The target is a bacterial clan AA aspartic protease: MISGFVSSHDEAIIELNVRGPGSRSLSVEAVIDTGFNRSLTLPHDQIEILGLEWRSRGQALLADGTVSVFDVYDATVDWNGEQRSLEIHEADSTPLVGMELIKGYELRIQVTEGGAVTLERLS

The starting binder is a nanobody of 123 residues: QVQLQESGGGLVQAGDSLRLSCAASGRIPSNFHGGWFRQAPGKEREFVAASTATIKYADSVKGRFTISRNNAKNTVYLQMNSLKPEDTAVYYCVALEFLAYLPDGGRAYEIYWGQGTQVTVSS

Folding the sequences together gives this model.
């Protein structure tokens, strides 16, 4: 079971350990966002600290109608007592946990400041 | 992954109207976000219209083009009225998936490109 809390800004927060090459790791606070379909975003500085291996590049449409590029990296996370390989999408914003990473879990959120957030494996 | 198929392109006279359609299949979100880009001969691909949480148009098409969608059919449309020779281009449908929040609070969307359909406007 993974546990977290609801912040003063009404966001569901969990903490996870992200691992890079050479025994590098970082504890990351991330917002669970059910509108994000991938696994995890990290800002550039955290990707650099972890030394993550580049995988690919995508294109994004920005609010002003321009097209920008973003990079995708490989990482391993500590997830419910196991190590799990996943893709990191680079974004210079608060890290997001998406539906791909929480697939197979029941998400419960007590939506009030300091409320419990739990992810429990369905099987 | 999403698959996109444009239709409705062709050869028309200046002042005519055309309606482009884009059908999405495969892995499609329940709230399909879509848009249109175009590429004229010898020019870079340019933004035309997007339907996400809001509707946005390029200045060059405002008042002449209308984007719409039918979520039940996973289809996005571009109604193009009062066509001009400078509207001649390959028109690309795009699917847009939420990727991240920008530092200014706006949203970035990952772009998935269609194959394109030719629109030719003769004088």
């Amino acid at each position: 079971m993974i546990s977290g809390f609801v912040s003063s800004h009404d966001e569901a927060i969990i903490e996870l350990n992200v691992r890079g090459p050479g025994s590098r790791s970082l504890s990351v606070e991330a917002v669970i966002d059910t509108g994000f379909n991938r696994s995890l975003t990290l800002p550039h500085d955290q990707i650099e600290i972890l030394g993550l291996e580049w995988r690919s590049r995508g294109q994004a449409l920005l609010a002003d109608g321009t097209v920008s590029v973003f990079d995708v990296y490989d990482a391993t996370v500590d997830w419910n007592g196991e190590q799990r390989s996943l893709e990191i999408h680079e974004a210079d914003s608060t890290p997001l946990v998406g539906m791909e990473l929480i697939k197979g879990y029941e998400l419960r959120i007590q939506v009030t400041e300091g409320g419990a957030v739990t992810l429990e494996r369905l099987s | 992954q999403v698959q996109l198929q444009e239709s409705g392109g062709g050869l028309v006279q200046a002042g005519d109207s055309l309606r482009l359609s884009c059908a999405a299949s495969g892995r499609i979100p329940s709230n399909f976000h879509g848009g249109w880009f175009r590429q004229a001969p010898g020019k870079e691909r340019e933004f035309v219209a997007a339907s996400t949480a809001t509707i946005k148009y390029a200045d060059s098409v405002k008042g002449r083009f209308t984007i719409s969608r039918n979520n039940a059919k996973n289809t996005v449309y571009l109604q193009m009225n009062s066509l001009k020779p400078e509207d001649t281009a390959v028109y690309y449908c795009v699917a847009l998936e939420f990727l991240a929040y920008l530092p200014d609070g706006g949203r970035a969307y990952e772009i998935y490109w269609g194959q394109g359909t030719q629109v030719t406007v003769s004088s």

Residues are numbered sequentially along each chain, not by an antibody scheme. Every structure here is a computer model, and every effect on binding is predicted from such models rather than measured.

The site has two main parts. Along a target strand, Q59 and L61 form backbone hydrogen bonds with I111 and Y109 of the binder's CDR3 loop, while binder F37, F47, L96 and I111 gather around the hydrophobic side chain of L61. The other part is the target loop from G35 to R38, where binder E97 hydrogen-bonds to N37, F98 rests against F36, and E110 forms a salt bridge with R38. Each trial makes one swap in the working design, the best binder so far.

Trial 1, L96->A in CDR3, is predicted to destabilize the complex greatly. The binder's leucine lies against target L61, whereas alanine makes no lasting contact. Binder L102 also loses target L62, and binder I111 loses target A60, suggesting that the leucine both fills space and braces its loop. L96 stays.

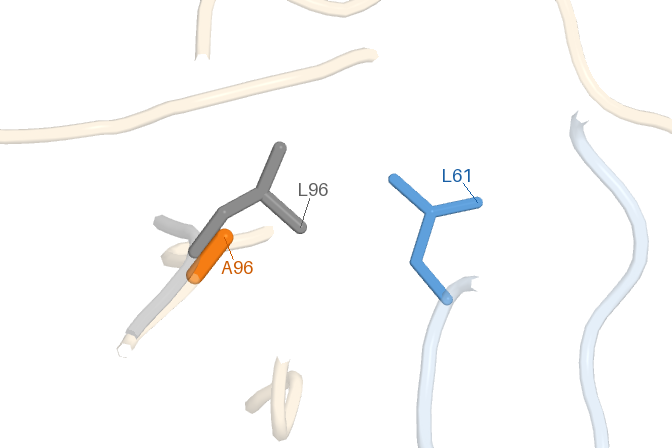
The L96->A swap, with the old side chain in gray, the new one in orange and target L61 in blue. Each close-up shows one of several predicted models, with close polar atoms joined by dashes; only those that persist from model to model count as bonds in the text.

Trial 2 makes A100->N in CDR3, and predicted binding is weaker. Alanine grazes target A91 and S93, while asparagine settles against target F36. Binder L99 gains a backbone hydrogen bond to target N37 but leaves H89, and binder F98 trades target F36 and L96 for N37. The larger, polar residue seems to rearrange the loop at a net cost, so the swap is dropped.

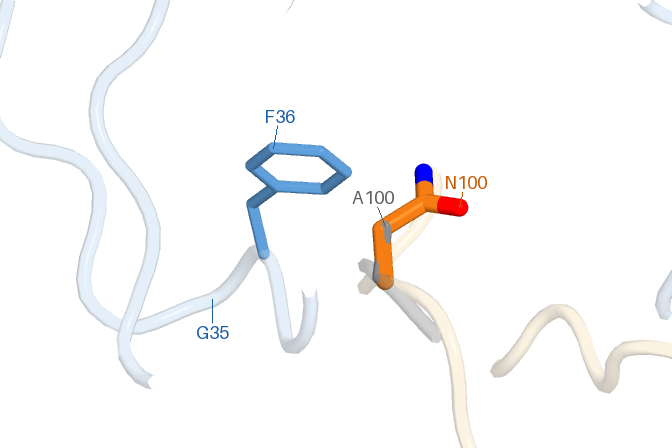
A100->N beside target G35 and F36, with the old binder laid onto the new pose.

In trial 3, G106->S in CDR3 comes out ahead in the prediction. Glycine has no stable target contact, and serine brushes target A63. Binder K56 now meets A63 too, although binder Y101 loses its hydrogen bond to target D33. Serine permits fewer backbone conformations than glycine and may steady the loop. S106 joins the working design.

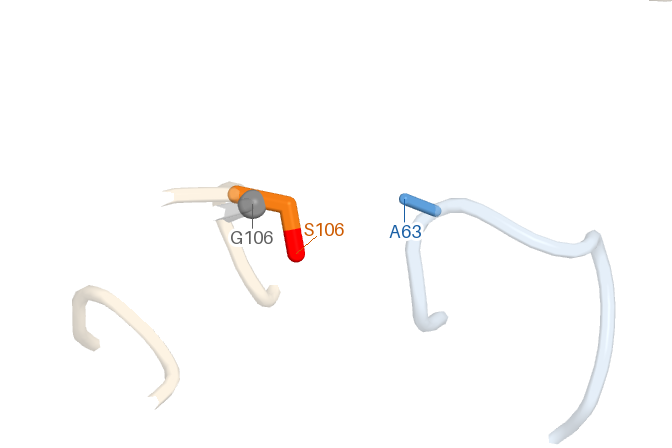
G106->S near target A63.

Trial 4, I28->T in CDR1, leaves predicted affinity about the same. Neither side chain holds on to the target, which may explain why a more polar one is tolerated, even though binder E97 loses its packing against target N37. The working design keeps I28.

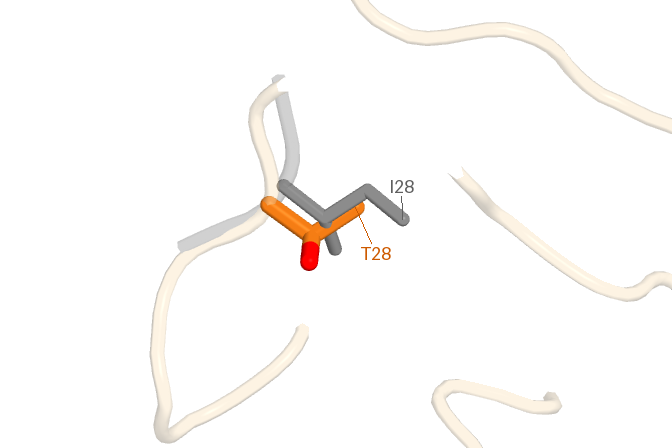
I28->T, with no target residue close enough to draw.

Trial 5 tries I111->F in CDR3, and predicted affinity is much lower. Like isoleucine, phenylalanine bonds to the backbone of target Q59 and lies against Q59, A60, L61 and V67. Elsewhere, binder F47 loses target G65 and binder E97 loses target N37, while binder F98 and L99 gain contacts with the target loop. The bulkier ring may fit the strand only by shifting its neighbors. I111 is retained.

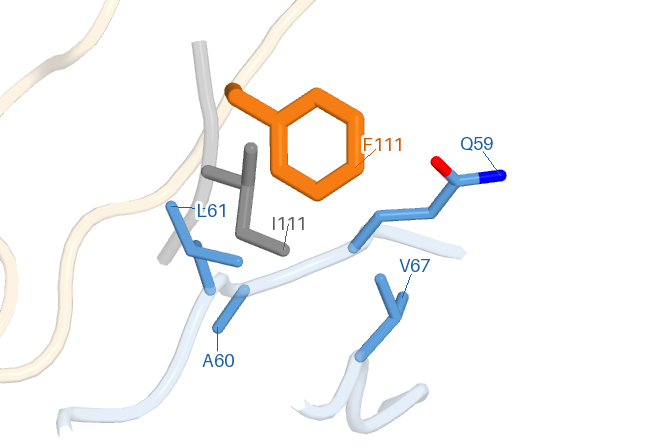
I111->F among target Q59, A60, L61 and V67.

With A50->G in CDR2, trial 6 comes out level in the prediction. Removing the methyl group ends a glancing contact with target L61. Binder K56 exchanges its packing against target A63 and D64 for a hydrogen bond to the A63 backbone. These small changes may offset one another, and A50 stays.

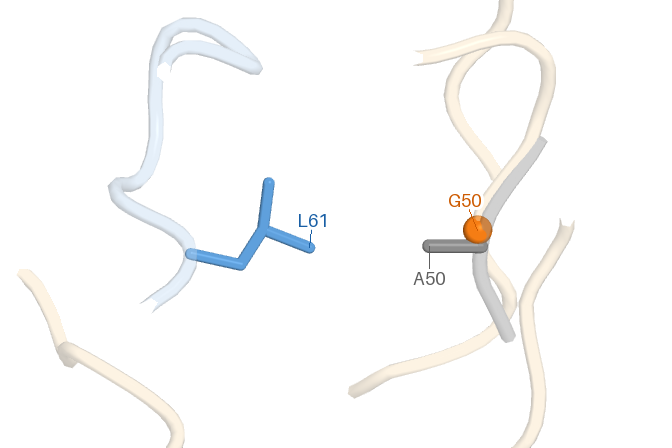
A50->G near target L61.

In trial 7, F98->I in CDR3 makes predicted binding much weaker. Phenylalanine reaches target F36 and the target's own L96, whereas isoleucine meets only G35. Binder K56 also slips away from target A63. A shorter, branched side chain apparently cannot replace the broad ring, despite being hydrophobic. The swap is discarded.

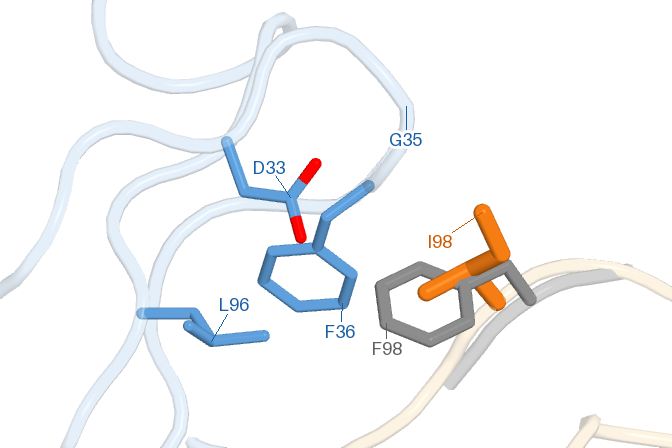
F98->I with target D33, G35, F36 and L96.

Trial 8 is R27->I in CDR1, and predicted binding is essentially unchanged. Neither residue engages the target steadily, so the positive charge seems to matter little here. R27 remains.

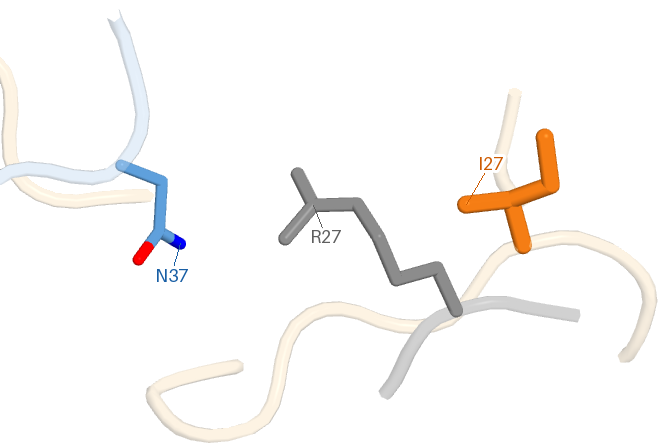
R27->I with target N37.

Trial 9, L102->M in CDR3, is predicted neither to stabilize nor to destabilize the complex appreciably. Leucine sits against target L62, which the more flexible methionine only skims. Close packing at this spot appears dispensable, and the working design keeps L102.

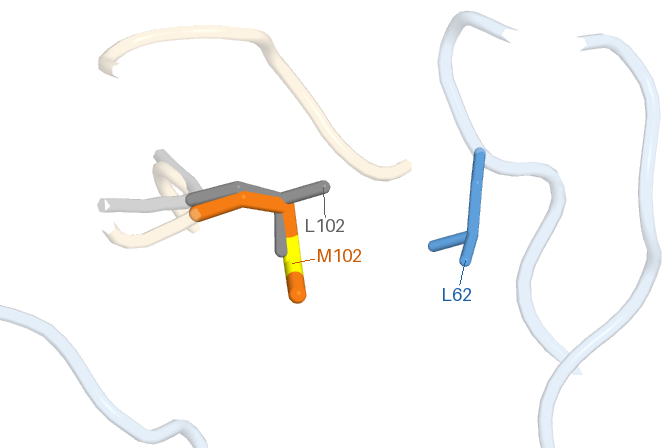
L102->M beside target L62.

In trial 10, R107->L in CDR3 falls far behind in the prediction. Both residues merely graze target L61, L62 and A63, so their own contacts do not explain the result. However, binder E97 loses its hold on target N37, and binder Y101 loses a backbone hydrogen bond to target S93. Arginine may help maintain the shape of CDR3, and it stays.

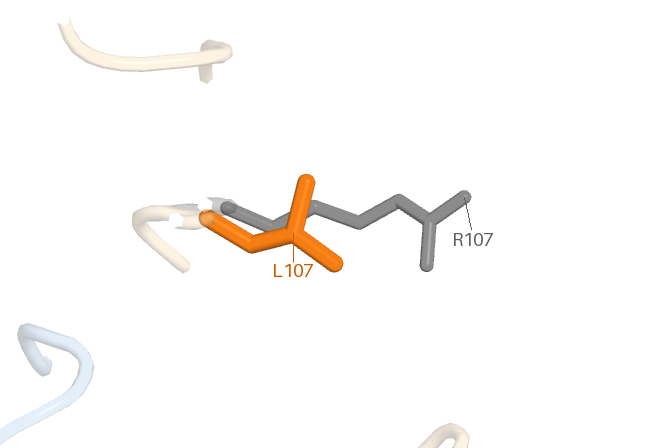
R107->L, with the old binder laid onto the new pose and no target residue near enough to draw.

Trial 11 makes Y112->F in CDR3, with no clear change in predicted affinity. Tyrosine hydrogen-bonds to target R38 in the starting model, but in the working design it touches R38 only lightly, as does phenylalanine. The hydroxyl group therefore seems to add little. The swap is not carried forward.

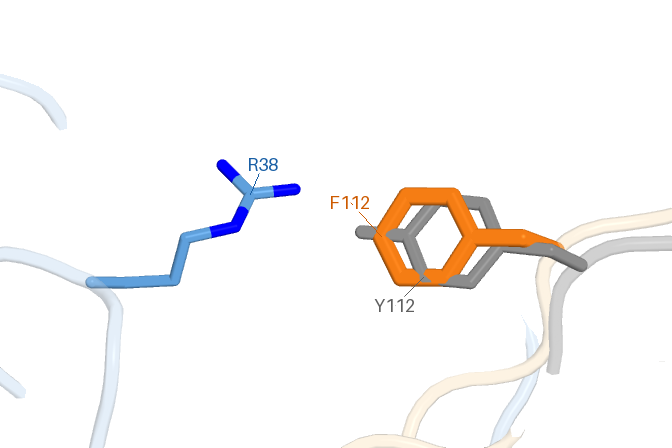
Y112->F beside target R38.

Trial 12, N31->E in CDR1, is predicted to stabilize the complex. Neither residue has a persistent target contact, but the CDR3 contacts change. Binder E97 releases target N37, binder F98 moves from target F36 to N37 and gains a backbone hydrogen bond to R38, and binder L99 pairs its backbone with that of N37. The same new contacts appear with I111->F, so they do not guarantee a gain. The effect is probably indirect, through loop position or the added negative charge. E31 enters the working design.

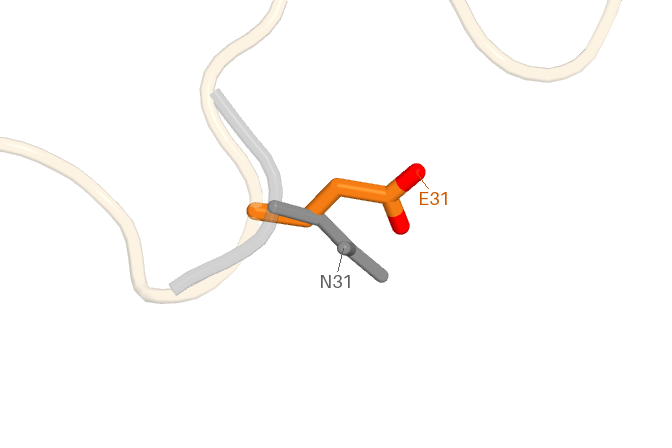
N31->E, with the old binder superimposed on the new pose and no target residue within drawing range.

Trial 13 tries F98->Y, and predicted affinity is lower. Both rings lie against target G35 and N37. Tyrosine adds a hydrogen bond to the G35 backbone, but the backbone bond to target R38 disappears. The new bond may not repay that loss and the cost of taking a hydroxyl group out of water. F98 is kept.

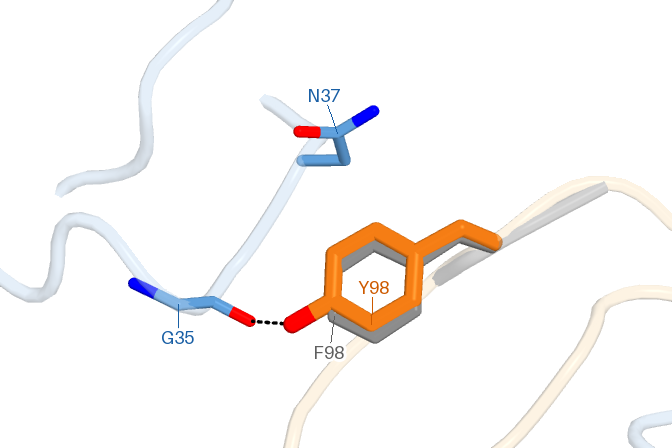
F98->Y beside target G35 and N37.

In trial 14, E97->D in CDR3 gives stronger predicted binding. Both acids form a salt bridge with target R38, so the contacts alone do not account for the difference. Aspartate is shorter by a methylene group and may hold its charge in place with less loss of flexibility. D97 is adopted.

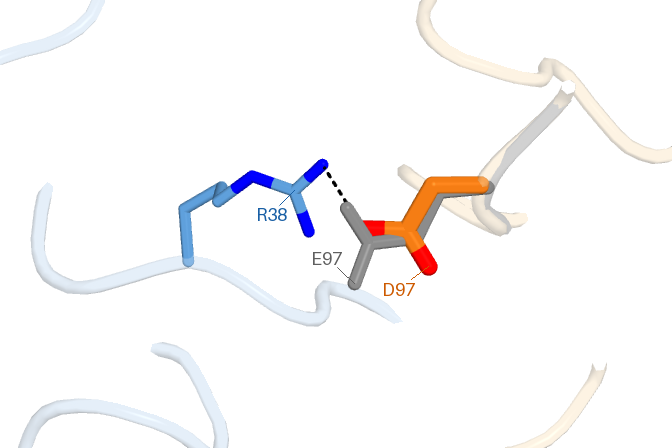
E97->D beside target R38.

Trial 15, F98->Q, is predicted to destabilize the complex severely. Glutamine makes a backbone hydrogen bond with target N37, but gives up phenylalanine's packing there and its backbone bond to R38. Although binder D97 and L99 find new contacts, L99 loses its links to target N37 and R38, and binder A100 leaves target F36. Since isoleucine and glutamine both cost more than tyrosine, this position seems to prefer an aromatic ring, ideally a nonpolar one. F98 stays.

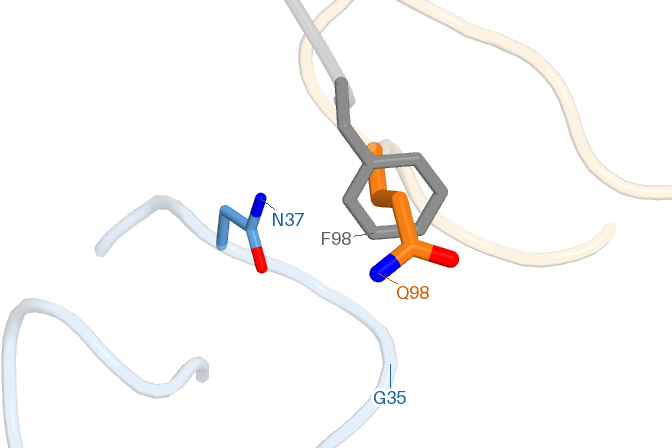
F98->Q beside target G35 and N37.

The best design overall carries N31->E + E97->D + G106->S. It comes out far ahead of the start in the prediction, and its interface is modelled with confidence.

Its sequence is: QVQLQESGGGLVQAGDSLRLSCAASGRIPSEFHGGWFRQAPGKEREFVAASTATIKYADSVKGRFTISRNNAKNTVYLQMNSLKPEDTAVYYCVALDFLAYLPDGSRAYEIYWGQGTQVTVSS

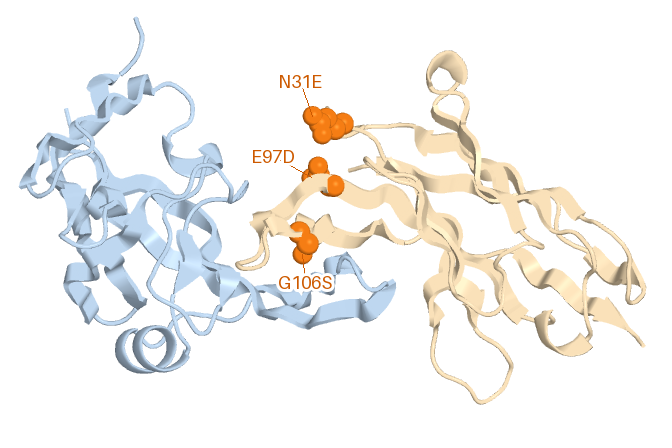
The whole final complex, with the target in pale blue, the binder in pale orange and the side chains that differ from the start as orange spheres.

Against this target, the predictions favor backbone pairing supported by well-fitted hydrophobic side chains. Along the strand, binder Y109 and I111 pair with target L61 and Q59, with leucine preferred at binder position 96 and isoleucine at 111. Framework residues F37, F47 and W113 add contacts, though no swap tests them. At the target loop, the favored binder has phenylalanine at 98, alanine at 100, backbone bonds from L99 and Y101, and the acids D97 and E110 facing target R38. Away from the close packing, the predictions prefer glutamate at binder position 31, serine at 106 and arginine at 107.

The swaps tried at binder positions 27, 28, 50, 102 and 112 make little predicted difference. What the predictions disfavor in the binder is trimming L96 to alanine, enlarging I111 to phenylalanine, placing asparagine at 100 or leucine at 107, and replacing F98 with isoleucine, glutamine or even tyrosine.